# Fitting a minibinder to a plant NAD(P)-binding protein

An arginine in a long, proline-rich loop marked this site on an NAD(P)-binding domain-containing protein from flowering plants (Mesangiospermae). A 74-residue minibinder faced it with a set of β-strands. All structures and outcomes here were computed, and none came from a binding experiment.

Target sequence: MAPSTVLVTGAGGRTGQLVYKKLKERVDQYVARGLVRTEESMEKIGGADDVFVGDIRDIASIVPAIQGIDALVILTSAVPKMKPGFDPSKGGRPEFFFEDGAYPEQVDWIGQKNQIDSAKAAGVKQIVLVGSMGGTNPNHPLNSIGNANILVWKRKAEQYLADSGIPYTIIRYIYGNL

Starting binder: DNSIDEIIIAVDLKNGKIYLIFIFKDPKTGKIVVIIERNGKQVKVFSYKPSDPNYKENMKKDIKEELKKLEKEQ

In silico complex, binder last:
Amino acid sequence: MAPSTVLVTGAGGRTGQLVYKKLKERVDQYVARGLVRTEESMEKIGGADDVFVGDIRDIASIVPAIQGIDALVILTSAVPKMKPGFDPSKGGRPEFFFEDGAYPEQVDWIGQKNQIDSAKAAGVKQIVLVGSMGGTNPNHPLNSIGNANILVWKRKAEQYLADSGIPYTIIRYIYGNL
Amino acid sequence: DNSIDEIIIAVDLKNGKIYLIFIFKDPKTGKIVVIIERNGKQVKVFSYKPSDPNYKENMKKDIKEELKKLEKEQ
């Protein structure tokens, strides 16, 4: 049986590095590819010729990584950044923001849509989309992070995948690497 | 360094309450801080020295124990 070619997007992130590494260890079952955002991230995960640099918000940049794969694992997510100056001793909570152009709408919706569209065009056999817990409630507290409605956009991408006709799995979990 | 693990976790307890957990490095003290929060109010705060080889294990235990208490106190 020929090994499956699997692309892991977000391979420069915490979870993505682990998934990419685990696939690389299973050469009898998988041919692993990684998509990272920057050359710096490529070097950080070993810089192998199966790692591609691309931006999911720019569909043309990700096409080379998607061609010829059997499965796509989507681990990309908008990354909130903590505003400086928070003092835990004063009560309250840290404030967060997203860099311009990197909001959940751009990353968790448009970026995920671009990946799904590109995978469909390339004949990809299955997609695993990793989301987060929190249900569909627009008043969920995570939506207040950066006032950016991150779960709303994540759920929109999940529905888009479900409607795509591509065999899929959606994994929703709380961070387990504490 | 902006590679510190600023983590936001939402926990939906069986009692219907939702808490946010923030984990970050405090640049003033160098300590790893955990805040468990609801509706803008700190419920519990832990801090750890990153030089302690057990800090991650202690953090996991402390968070687990606090969430268990919060679930029962409703």
């Amino acid at each position: 049986m020929a090994p499956s070619t699997v692309l892991v997007t977000g391979a420069g992130g915490r979870t993505g590095q682990l998934v990419y590494k685990k696939l690389k260890e299973r050469v009898d079952q998988y041919v692993a590819r990684g998509l990272v955002r920057t050359e710096e991230s490529m070097e950080k995960i070993g810089g192998a010729d199966d790692v591609f640099v691309g931006d999911i918000r720019d569909i043309a940049s990700i096409v080379p990584a998607i061609q010829g794969i059997d499965a796509l694992v989507i681990l990309t997510s908008a990354v909130p950044k903590m505003k400086p100056g928070f003092d835990p001793s004063k009560g309250g909570r840290p404030e967060f923001f997203f860099e311009d152009g990197a909001y959940p709408e751009q990353v968790d919706w448009i970026g995920q849509k671009n990946q799904i569209d590109s995978a469909k065009a390339a004949g990809v056999k299955q997609i695993v989309l990793v989301g987060s817990m929190g249900g569909t409630n627009p008043n969920h507290p995570l939506n207040s992070i950066g006032n950016a409605n991150i779960l709303v956009w994540k759920r929109k991408a999940e529905q888009y995948l479900a409607d795509s006709g591509i065999p899929y799995t959606i994994i929703r979990y709380i961070y387990g690497n504490l | 360094d902006n590679s510190i693990d600023e983590i936001i976790i939402a926990v939906d307890l069986k009692n219907g309450k939702i808490y946010l957990i923030f984990i970050f490095k405090d640049p003033k003290t160098g300590k790893i801080v955990v805040i468990i929060e609801r509706n803008g109010k700190q419920v519990k705060v832990f801090s750890y020295k990153p030089s302690d080889p057990n800090y991650k294990e202690n953090m996991k235990k402390d968070i687990k124990e606090e969430l268990k208490k919060l679930e029962k106190e409703q």

Each variant was built from, and compared with, the best design so far, called the reference.

## The strands facing target residues L142, R93 and R14

The binder mutations A10->S and L20->F together raised computed binding and became the reference. S10, on the first strand, kept alanine's contact with target L142, and added packing and a backbone-to-backbone hydrogen bond with target Y175. On the second strand, F20 reached beyond target P141 and L142 to R93 and I145. Either gain could have mattered.

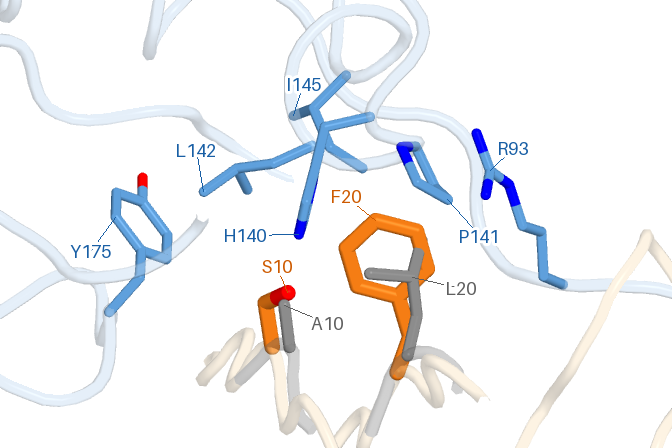
L20->F and A10->S near target L142, I145 and Y175, with old side chains gray, new ones orange and target residues blue. In every panel, a dashed line is a polar contact in that particular model; the text counts only contacts that most of the models share.

F22->W, on the second strand, was expected to hurt and was dropped. Tryptophan kept phenylalanine's contacts with target R93, P94 and F96 and added I145, but binder F24 lost P94. The larger ring may have crowded its neighbours.

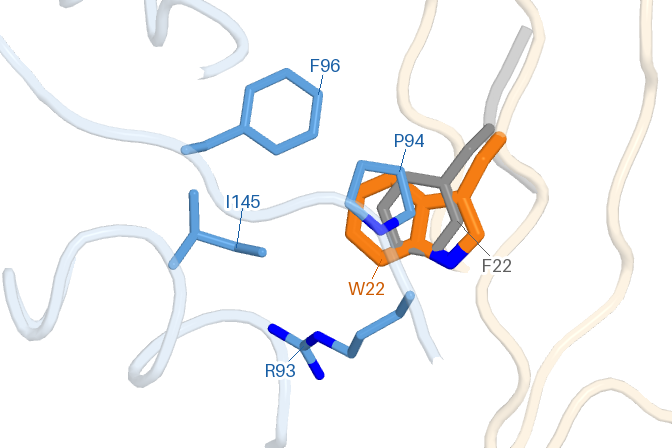
F22->W beside target R93, P94, F96 and I145.

With I7->R, on the first strand, computed binding went up, and arginine was carried forward. Isoleucine had only grazed target N177, while arginine lay near the similarly positive target R14. Binder I9 gained packing on target G176, but binder E6 and I8 lost hydrogen bonds to N177. These contacts did not readily explain the improvement.

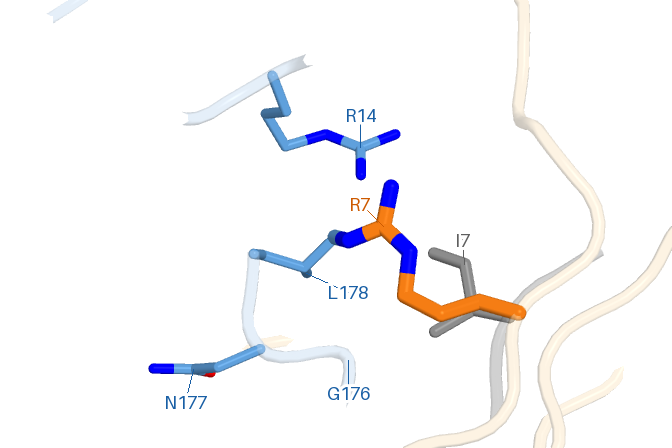
I7->R near target R14, G176, N177 and L178.

Combining R7->F, S10->L and E37->D sent computed binding sharply down. F7 packed against target R14, and D37, on the third strand, still lay against target R93. L10 traded target L142 and Y175, backbone bond included, for H140, to which binder D12 lost its hydrogen bond. Leucine was plausibly too bulky, though it was not tested alone.

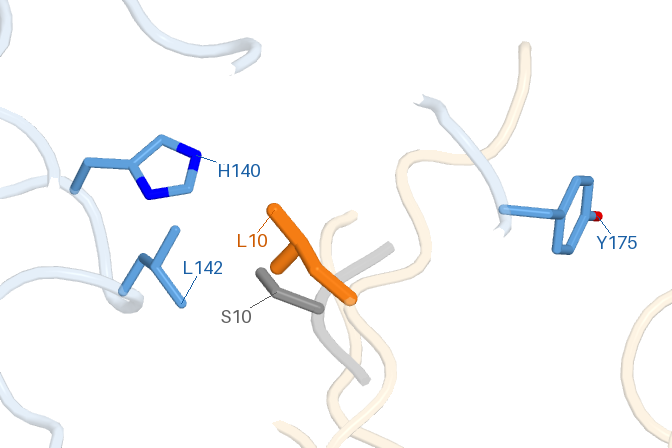
S10->L among target H140, L142 and Y175.

## The second strand and the proline-rich loop

F20->A with F24->L was expected to hurt badly, and left no reliable model of the complex. In the reference, F20 had covered the target patch around L142, and F24 had rested on target M82, F86, P88 and P94. Shrinking both probably removed too much nonpolar surface.

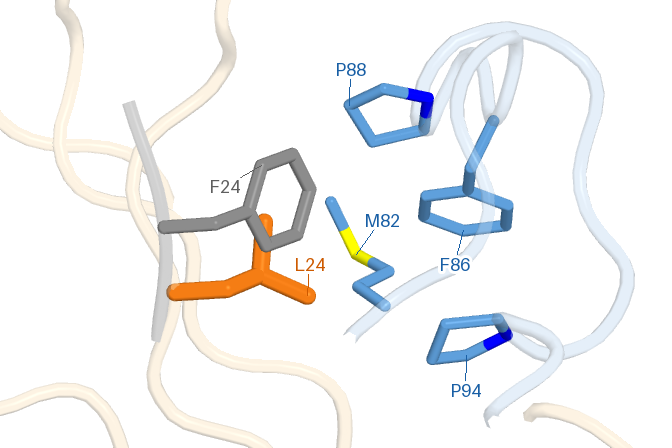
F24->L beside target M82, F86, P88 and P94.

Computed binding fell steeply with R7->K, F20->E and G40->A, and the binder's placement became uncertain. Lysine preserved the charge near target R14, and the loop residue G40 had hardly reached target G92. The likeliest cost was putting a carboxylate where F20 had met nonpolar target P141, L142 and I145.

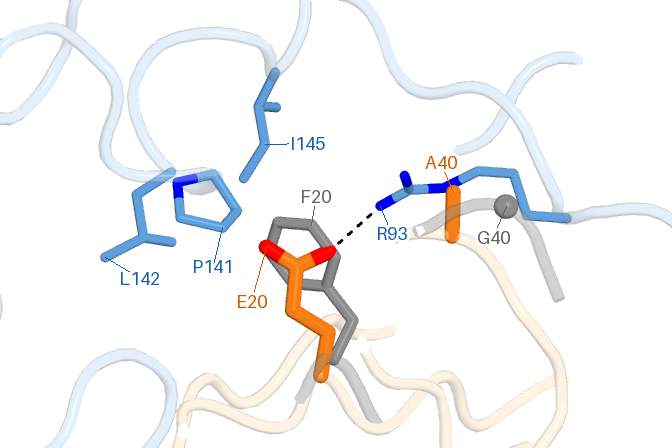
F20->E and G40->A, with target R93, P141, L142 and I145.

E37->M and Q42->I lowered computed binding and were not kept. Methionine still packed on target R93, without an acid's complementary charge. Q42, on the fourth strand, had hydrogen-bonded to the backbone of target P88 and G92, which isoleucine's side chain could not do. Binder F24 and V33 also lost P88, suggesting a looser hold on the loop.

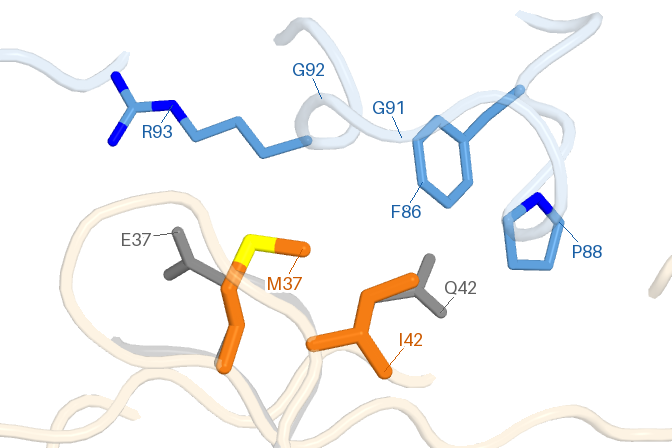
Q42->I and E37->M near target P88, G91, G92 and R93.

A large drop in computed binding followed E6->R with R7->F. R6, in the binder's N-terminal loop, still touched target M82 but lacked glutamate's hydrogen bond to its backbone. F7 only brushed target R14, G176 and N177. A positive charge near target K81 may have been unwelcome, but the two effects could not be separated.

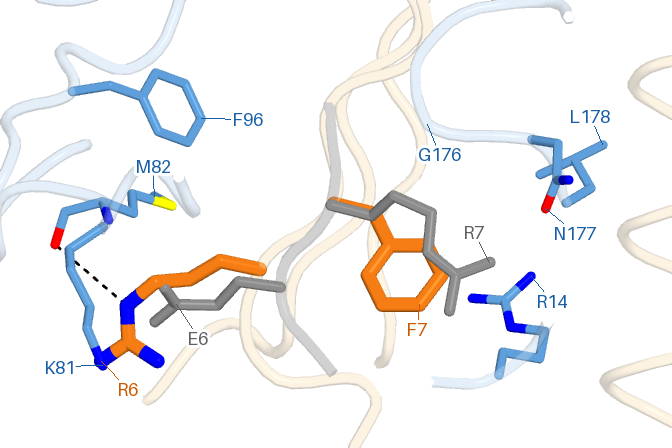
R7->F and E6->R near target R14, K81, M82 and N177.

F22->V with E37->D was expected to help, and the pair entered the reference. Valine retained the ring's contacts with target R93, P94 and F96. Aspartate formed a salt bridge with R93 where glutamate had only packed in the preceding reference, and binder I35 also met R93. The charge pairing, extra room beside binder F20, or both may have contributed.

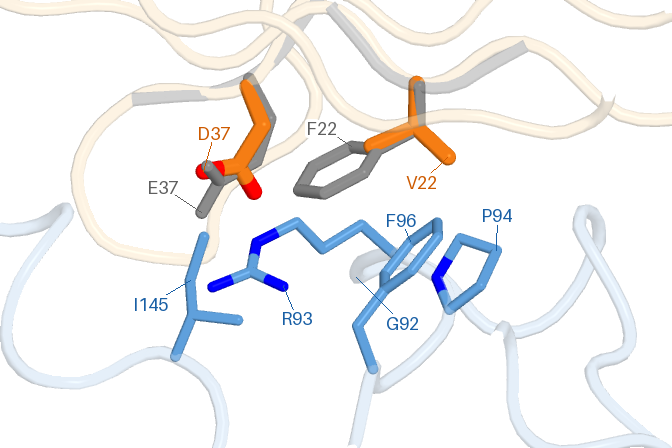
F22->V and E37->D around target R93, P94 and F96.

## The outer strands and the edge along target Y175

I36->T with V45->W drove computed binding far down, leaving no dependable bound arrangement. Neither original residue, on the third and fourth strands respectively, had steadily touched the target. Interface contacts offered no explanation, so the binder's own packing may have suffered.

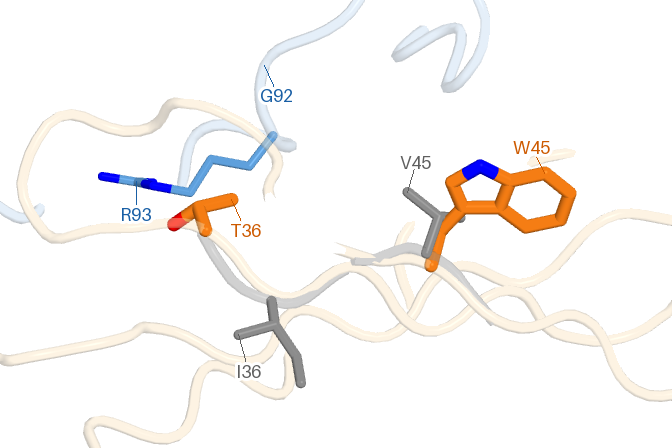
V45->W and I36->T, overlaid on the earlier design's pose, with target G92 and R93.

S10->Q and Q42->V were together expected to hurt greatly, and the complex could not be modelled with confidence. Glutamine needed more room than the serine beside target L142 and Y175. Valine could not replace Q42's side-chain bonds to the backbone of target P88 and G92.

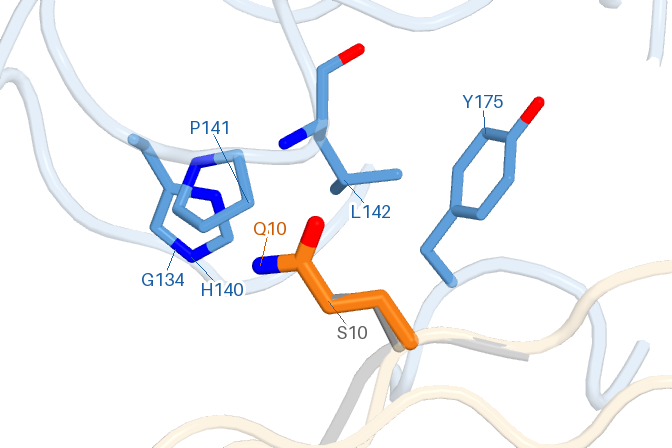
S10->Q, overlaid on the earlier design's pose, near target H140, L142 and Y175.

With R7->D, S10->K and F24->L, computed binding plunged and no trustworthy placement emerged. Aspartate might have seemed a natural partner for target R14. However, the variant also put a long, charged chain beside target L142 and removed the ring from target M82 and F86, so the charge reversal could not be judged alone.

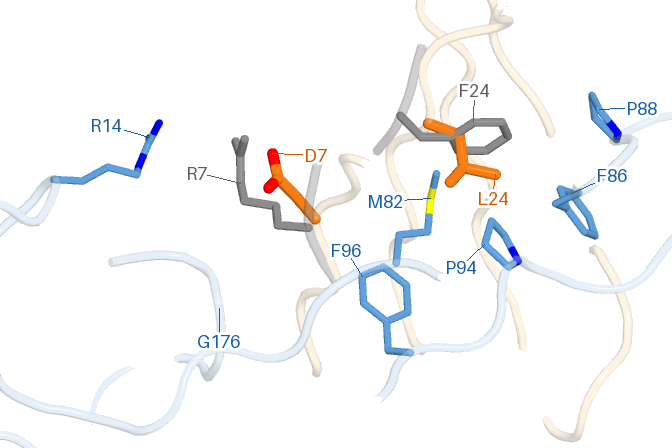
F24->L and R7->D, overlaid on the earlier design's pose, with target R14, M82, F86 and P88.

S10->Y by itself took computed binding a long way down. Tyrosine kept target L142 and hydrogen-bonded to the backbone of target M133, but lost serine's packing and backbone bond with Y175. Binder D12 also lost target H140. This was the clearest sign that position 10 had little room, consistent with the leucine, glutamine and lysine variants.

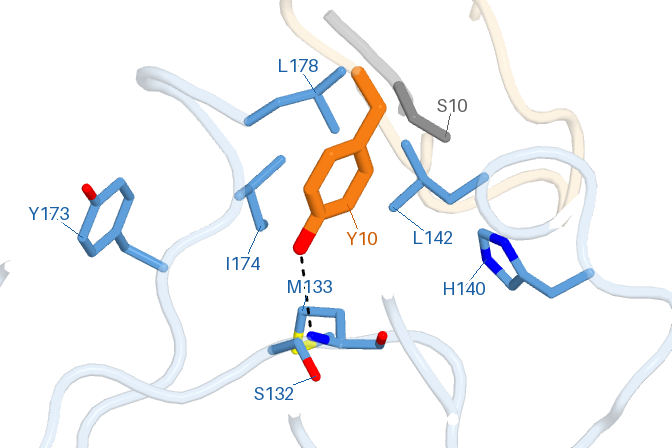
S10->Y among target M133, H140, L142 and I174.

## The N-terminal loop and the nonpolar centre

Computed binding rose with E6->A, F20->L and V22->F, which formed the next reference. A6 packed on target M82 and F96, where glutamate had by then barely reached M82. L20 gave up target R93 and I145, while F22 added I145 to valine's contacts. Binder D1 gained a salt bridge with target K81, despite lying near the negative target E99, and binder S3 packed on K81. The gain may have come from this closer N-terminal fit, the relocated ring, or both.

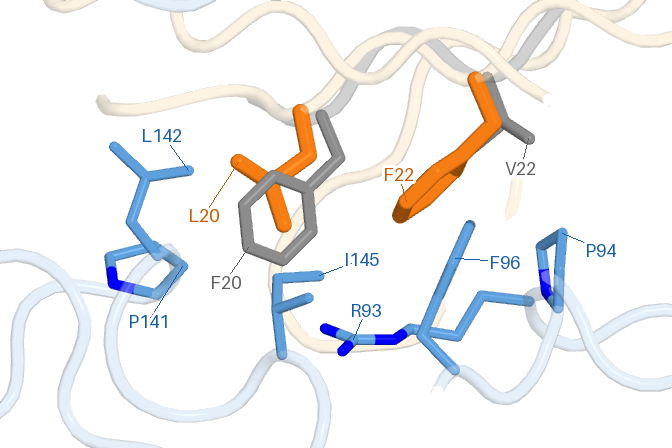
F20->L and V22->F against target R93, F96, L142 and I145.

I8->T with D12->G, both on the first strand, was expected to hurt. Isoleucine had spanned target P80, F96, I145 and Y175, whereas the smaller, more polar threonine held only I145. Glycine gave up aspartate's hydrogen bond to target H140. Either loss could account for the decline.

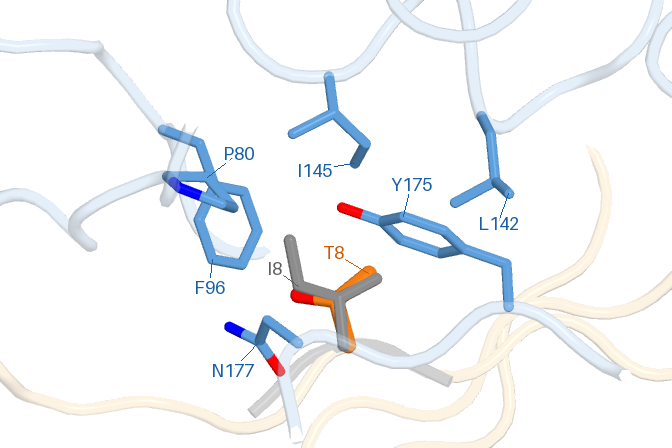
I8->T among target P80, F96, I145 and Y175.

N2->G with L20->I left computed binding essentially unchanged, so the reference stayed. Glycine loosened the contact with target P84, while isoleucine covered target P141 and L142 as leucine had. Similar size and nonpolar character apparently sufficed at position 20.

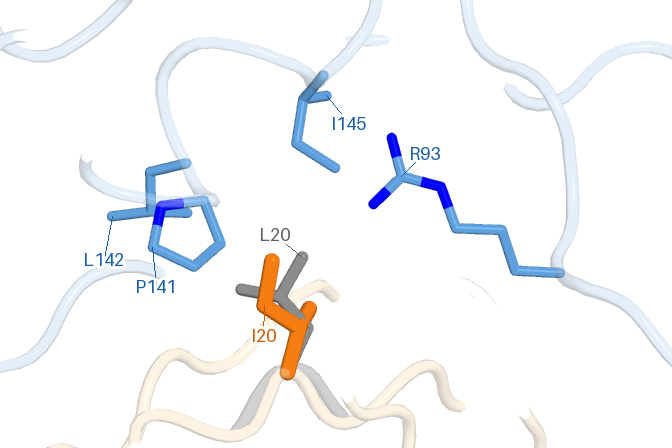
L20->I beside target P141 and L142.

Under I4->F and L20->W, computed binding went down. Tryptophan extended leucine's reach to target R93 and I145. F4, however, lost isoleucine's packing on target M82 and P84 and its backbone bond with M82, and binder D1 and S3 left target K81. The loosened N-terminus, or crowding between W20 and binder F22, may have outweighed the added contacts.

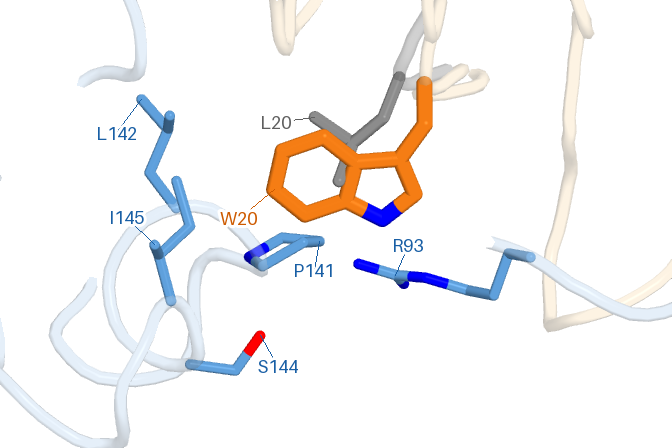
L20->W near target R93, P141, L142 and I145.

## What the predictions favored

The best design was the reference formed by E6->A, F20->L and V22->F. It differed from the start by E6->A, I7->R, A10->S and E37->D, with far higher computed binding and a confidently modelled interface.

Final binder: DNSIDARIISVDLKNGKIYLIFIFKDPKTGKIVVIIDRNGKQVKVFSYKPSDPNYKENMKKDIKEELKKLEKEQ

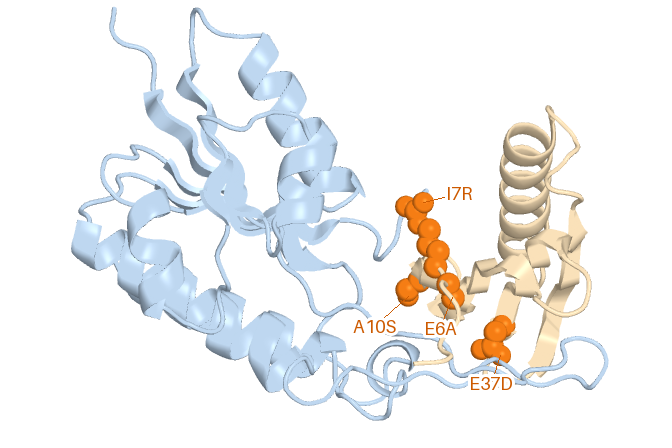
The whole final complex, with the target pale blue, the binder pale orange and side chains that differ from the start as orange spheres.

The predictions favored a nonpolar centre: binder I8 against target P80, F96 and I145, leucine or isoleucine at binder position 20 against P141 and L142, binder F22 against R93, P94 and F96, and binder F24 against M82, F86 and P88. A small residue at binder position 10 suited backbone pairing with target Y175.

Around that centre, they favored binder D37 beside target R93, D12 bonding to target H140, and Q42 bonding to the backbone of target P88 and G92. Binder I4 and A6 lay along target M82, and binder R7 ultimately bonded to the backbone of target G176 and N177. Most of these preferences rested on combined mutations.

The clearest choices to avoid were tyrosine at binder position 10 and tryptophan at 22, each predicted to hurt alone. Combined variants also argued against other large residues at 10, alanine or glutamate at 20, leucine at 24, nonpolar residues at 42, and disturbing positions 36 and 45 together.